Mutations in a minibinder against a VapC9 PIN-like protein

The target is a VapC9 PIN-like domain-containing protein from Archaea.

Target sequence: MARSFAQAAGLRSRRTADCHQPSHRCALAPDWLWNPASMTLVFPDTNILLWPFSGGPDFREAINEAIPNADIRIASCVIEELEMLGTPDAKSAAEFCQEMTVINLGIGGVDNVLLETARRGAIVATNDRELIERILDNHGRVLRPRGGYKLELQPAE

Starting binder sequence: DVDEIEFDFSGLTPEEQAEIRRQLRRYMRRYRRRNPGASPEQRRQEALPTFYMLRHRIRKRRARQ

Predicted complex (target, then binder):
């Protein structure tokens, strides 16, 4: 069916593999996901996702303040990390995230998955100094907390 | 259309459910003002995560008592 194949950009045997080379490393998301000239994709890491559940603000508002009309996507591996933490905050964060737009970006450590999204033009929201340095060294962009819960895009412009 | 969403209020008192409904309605009024063109599906997709956030805050308050 044309509709299911088009939507399936990655749903079936070429999953994102079309995914392309499933016998290679992780399955890749479809190319249109990574490079839409008119979209600003933002992938928050686990710690940012916990903000609303651990006394902080709704990260959706913080992200939209920094990047108006951001397209916030949740990597499924980050939800798995939340579930493995097992705390009540993390369980609630995982429930919240399942109702967002969730993208399966394959397997691999969360940091490596998020770095790859940054290499492909997405913005990663994180407070992890090592991940931030890796992203900036790879010419990616980050949203990082500055002065509490205010997110700052780096590099500027 | 928030009224059409079947939220999981299990384990909450009627007062707690009413509080969540008030806060969710307030949130969704602000969202609709900022997003007047949002479709019913977009509004639902905004309301569901917000419900889970509000329910968590009620559950956390109860655990401290």

Every structure and outcome described here is a computed prediction, and none has been confirmed by experiment.

The first candidate is K60H. K60, on the binder's second helix, forms a salt bridge with target D89 and a hydrogen bond to the backbone of target F53. Does predicted binding go down after this mutation?

Result: Yes, it goes down sharply, and the starting design remains the incumbent, the best design so far. The candidate cannot be placed reliably on the target. Histidine is shorter than lysine and mostly uncharged, so it probably lacks the reach and charge to pair with target D89.

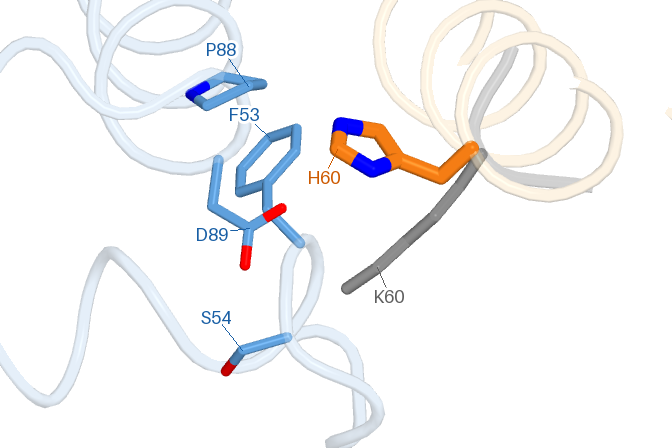
Binder mutation K60H is laid onto the earlier design's pose, with the old side chain gray, the new one orange, and target F53, S54, P88 and D89 blue. Only one of the repeated predictions is pictured each time, with dashes for its possible hydrogen bonds; a bond that most other predictions lack is treated as absent in the text.

In Y52N+R55L, the binder gives up a tyrosine that rests against target E95, F96 and E99, and an arginine that forms a salt bridge with E95. Is the pair expected to enhance or reduce affinity?

Result: It is expected to reduce affinity greatly, and the incumbent stays. No dependable binding arrangement emerges. Asparagine offers less nonpolar surface and leucine cannot form a salt bridge, so either mutation could be responsible.

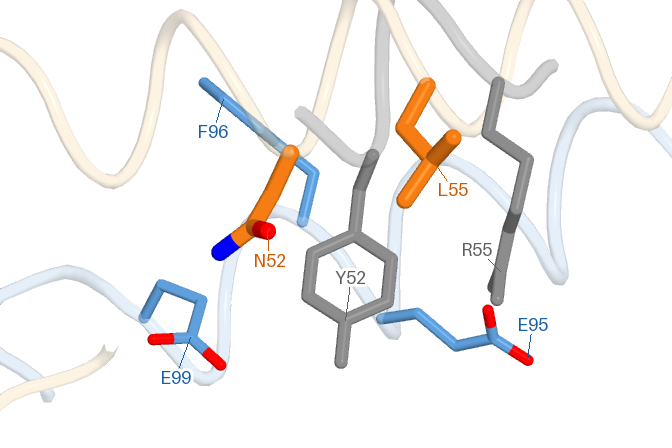
Binder mutations Y52N+R55L are shown with target E95, F96 and E99.

R57L replaces a second-helix arginine that only grazes target P52 and G56. What happens to predicted affinity?

Result: Predicted affinity falls steeply, so R57 is kept. Where this candidate would sit on the target is uncertain, and the arginine's faint contacts do not explain so large a loss.

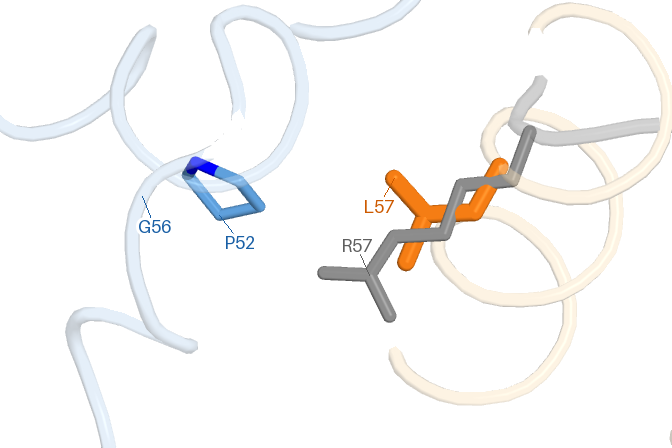
Binder mutation R57L is shown with target P52 and G56.

P49L+Y52L alters neighboring turns of the second helix. Binder P49 lies against target F96 and E99, and binder Y52 against target E95, F96 and E99. How would the pair change engagement with the target?

Result: It greatly strengthens predicted engagement, and this candidate becomes the incumbent. Binder L49 keeps the proline's partners and adds target M100, while binder L52 covers target E95 and F96. Binder Q45 moves its hydrogen bond from target T101 to the backbone of E99, and binder M53 loses contact with target F53 and F96. The leucines may fit the nonpolar patch around F96 better, and removing proline may steady the helix, but neither mutation can be credited alone.

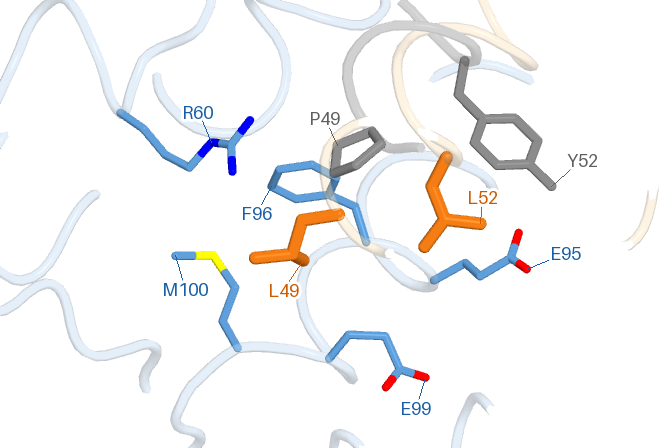
Binder mutations P49L+Y52L are shown with target R60, E95, F96, E99 and M100.

Y31W enlarges an aromatic residue on the binder's first helix that has no lasting contact with the target. Could it give a tighter hold?

Result: No, the predicted hold stays similar, and the incumbent is retained. W31 makes no lasting contact either, which probably explains the indifference. Elsewhere, binder M53 regains target F96, while binder R57 loses a hydrogen bond that it makes in the incumbent to the backbone of target G56.

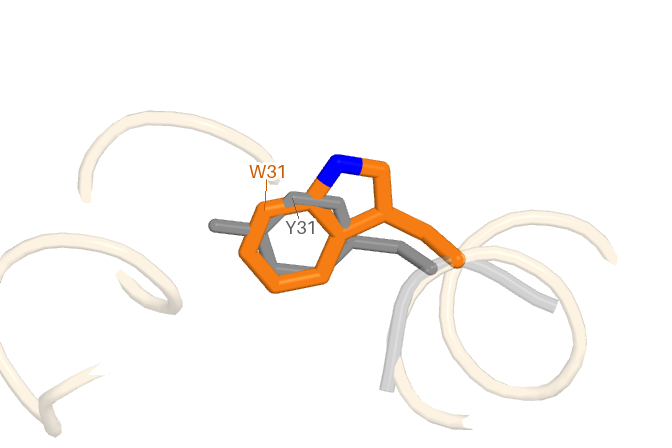
Binder mutation Y31W is shown, with no target residue close enough to draw.

Next comes E46D+R57Y. Binder E46 forms a salt bridge with target R60, and binder R57 donates hydrogen bonds to the backbone of target P52 and G56. Does predicted binding go down after these mutations?

Result: Yes, it goes down a long way, and neither is kept. D46 still pairs with target R60, but Y57 finds no stable partner. The binder shifts, bringing its L49 against target R60 and its M53 against target F53 and F96. The lost backbone bonds or the shorter reach of aspartate could each be the cause.

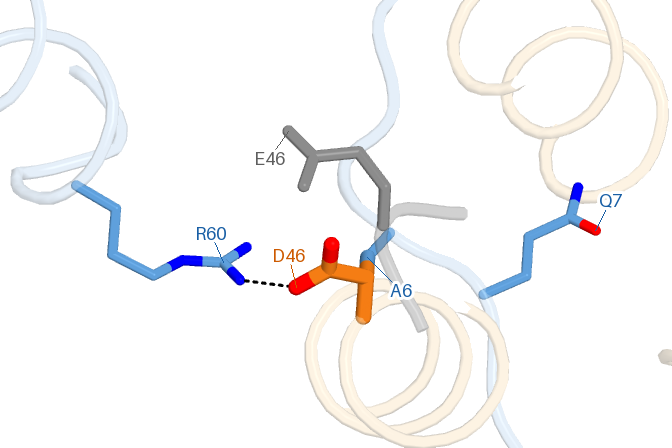
Binder mutation E46D is shown with target A6, Q7 and R60.

H56S+K60R changes residues that both form hydrogen bonds to the backbone of target F53. Binder H56 also nestles among target F53, D89 and S92, with hydrogen bonds to D89 and S92, while binder K60 pairs with the charge of D89. Is the combination expected to enhance or reduce affinity?

Result: It is expected to reduce affinity severely, and the incumbent stands. The candidate has no trustworthy placement. Arginine preserves the positive charge, whereas serine is probably too small to replace the histidine ring, though the effects are not separated here.

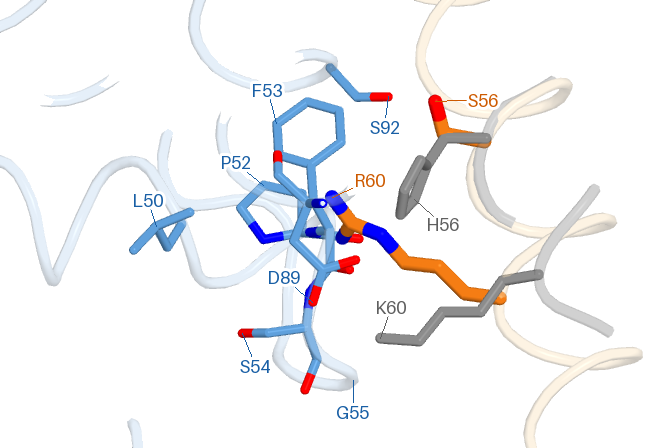
Binder mutations H56S+K60R are laid onto the earlier design's pose, near target residues including F53, D89 and S92.

Q45L puts a nonpolar side chain in place of a binder glutamine that forms a hydrogen bond to the backbone of target E99. What change in predicted affinity follows?

Result: Predicted affinity falls sharply, so Q45 stays. L45 touches target F5 and E99, but its side chain cannot form hydrogen bonds. The nonpolar contact seems a poor substitute for a directional bond to the backbone.

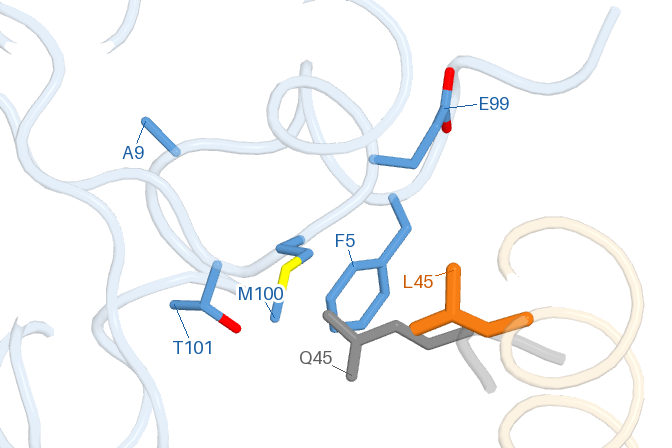
Binder mutation Q45L is shown with target F5, A9, E99, M100 and T101.

T50Y places a large aromatic ring on the second helix, where threonine forms a hydrogen bond with target R60. How would it change the binder's engagement?

Result: It strengthens predicted engagement, and T50Y joins P49L+Y52L in the incumbent. Y50 itself has no persistent target contact. However, binder L49 now meets target R60 and binder M53 regains target F53 and F96, while binder R57 loses its bonds to the backbone of target P52 and G56. The benefit may be indirect, although the same packing gains appear with E46D+R57Y, so they cannot be the whole explanation.

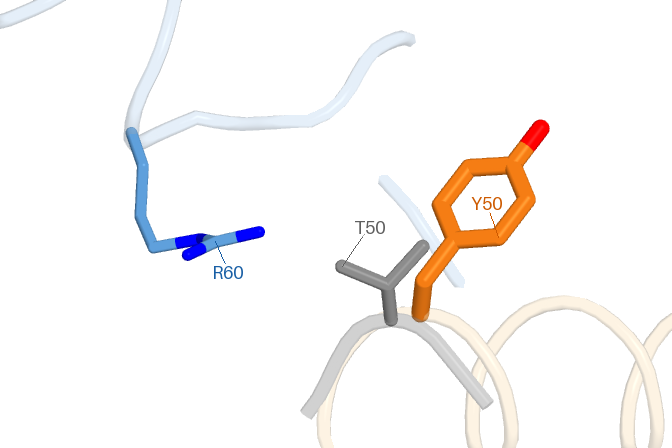
Binder mutation T50Y is shown with target R60.

Q45L+E46K replaces the glutamine bonded to the backbone of target E99 and reverses the charge of the glutamate paired with target R60. Could this give a tighter hold?

Result: No, the predicted hold is far looser, and the incumbent is unchanged. No reliable complex emerges. Lysine would probably repel target R60 while leucine forfeits the backbone bond, so both may contribute.

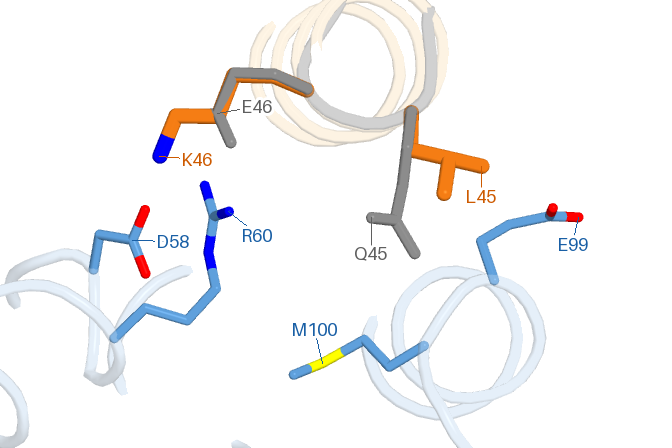
Binder mutations Q45L+E46K are laid onto the earlier design's pose, with target D58, R60, E99 and M100.

Q45L now appears alone in the incumbent carrying Y50, where binder Q45 still bonds to the backbone of target E99. Does predicted binding go down in this setting?

Result: Yes, it goes down steeply, and the mutation is discarded. L45 touches target E99, but the binder moves, and its L49 leaves target R60, E99 and M100. Binder R44 gains a salt bridge and a backbone hydrogen bond with target E99, while binder D8 approaches the like charge of target E95. Losses in both settings suggest that the glutamine's hydrogen bond is a useful anchor.

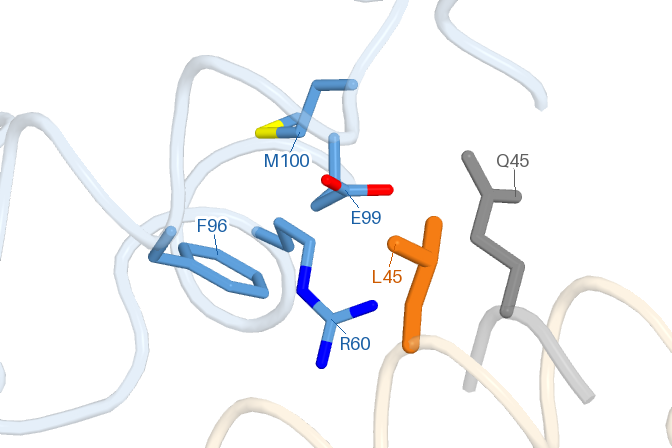
Binder mutation Q45L is shown with target R60, F96, E99 and M100.

L52V+R55Q shortens the leucine lying against target E95 and F96 and neutralizes the arginine paired with E95. Is it expected to enhance or reduce affinity?

Result: It is expected to reduce affinity greatly, so L52 and R55 remain. V52 keeps the leucine's partners and adds target F53, but Q55 only brushes target E95, and binder L49 loses target R60. The missing salt bridge is a plausible cause, though valine's weaker preference for helices may also matter.

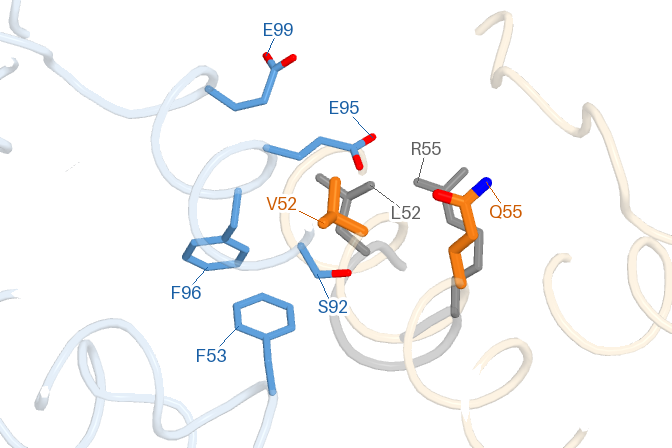
Binder mutations L52V+R55Q are shown with target F53, S92, E95, F96 and E99.

E46K, on its own, puts a positive charge where the binder's glutamate forms a salt bridge with target R60. How does predicted affinity respond?

Result: Predicted affinity falls a long way, and E46 is kept. The candidate finds no convincing position on the target. This isolates the cost of the charge reversal, which probably turns attraction to target R60 into repulsion.

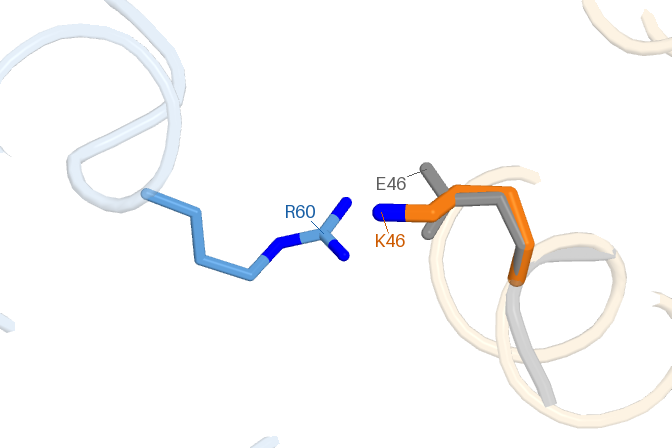
Binder mutation E46K is laid onto the earlier design's pose beside target R60.

E46S+R55L puts uncharged residues in place of binder E46 and R55, which form salt bridges with target R60 and E95, respectively. How would it change engagement?

Result: It greatly weakens predicted engagement, and the incumbent stays. The bound arrangement is too uncertain to describe. The charge pairs may help orient the helix, but their separate shares are unknown.

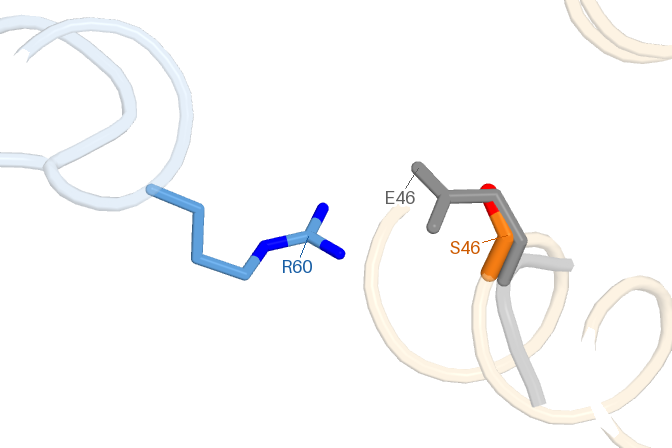
Binder mutation E46S is shown with target R60.

L49F brings an aromatic ring to the spot where the binder's leucine sits among target R60, F96, E99 and M100. Could it give a tighter hold?

Result: No, the predicted hold is much looser, so L49 is retained. The binder shifts, with its F49 lying against target P52, F53, D58 and F96. Binder Q45 trades its bond to target E99 for one to R60 and touches F96. Binder L52 gains target F53, and binder M53 loses target D58 and F96. The ring seems too bulky for the leucine's niche and may intrude on the methionine's place.

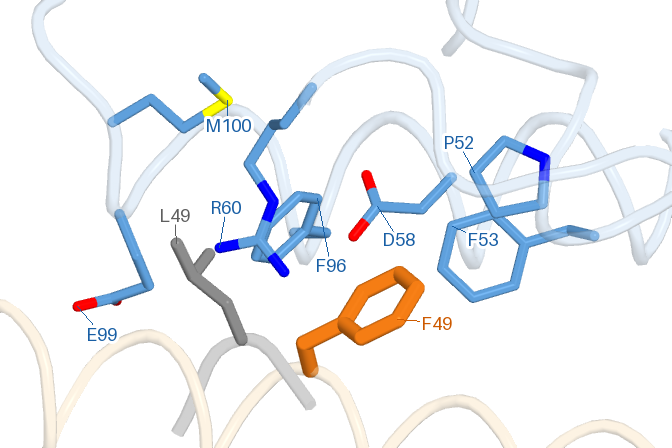
Binder mutation L49F is shown with target P52, F53, D58, R60, F96, E99 and M100.

Y31W is tried in the incumbent carrying Y50, where binder Y31 still has no lasting target contact. Does predicted binding go down after the mutation?

Result: No, it stays about level, and the incumbent is kept. W31 also lacks a stable partner, consistent with a position outside the interface.

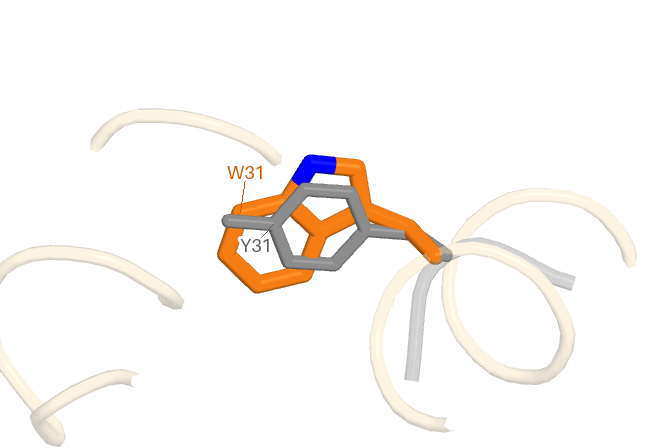
Binder mutation Y31W is shown, with no target residue near enough to appear.

The best design overall carries P49L+T50Y+Y52L and is predicted to bind far better than the starting design, with a confidently modelled interface.

Final binder sequence: DVDEIEFDFSGLTPEEQAEIRRQLRRYMRRYRRRNPGASPEQRRQEALLYFLMLRHRIRKRRARQ

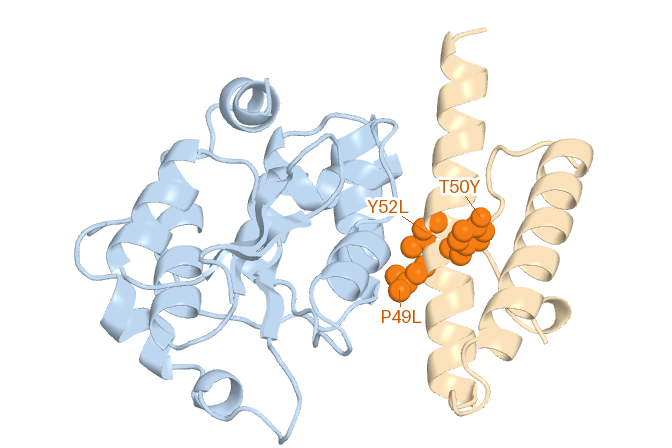
The whole final complex is shown with the target pale blue, the binder pale orange, and the side chains changed by P49L+T50Y+Y52L as orange spheres.

Against this target, the predictions favor a helix with a nonpolar center and polar anchors around it. In the center, binder L49, L52 and M53 gather around target F96, with M53 also reaching target P52, F53 and D58, and binder L48 resting on target E99. Leucines at 49 and 52 are favored as a pair, and tyrosine at 50 helps without a lasting contact of its own.

Around that center, the predictions favor glutamine at binder position 45 for the backbone of target E99, glutamate at 46 for target R60, and arginine at 55 for target E95. Histidine at 56 and lysine at 60 serve target D89 and the backbone of F53, although the evidence for 55 and 56 comes only from paired mutations. The changes to avoid in the binder are leucine at 45, charge reversal at 46, phenylalanine at 49, histidine at 60, and combinations that strip away salt bridges. Arginine at 57 is worth keeping despite its variable contacts, while tryptophan at 31 makes little predicted difference.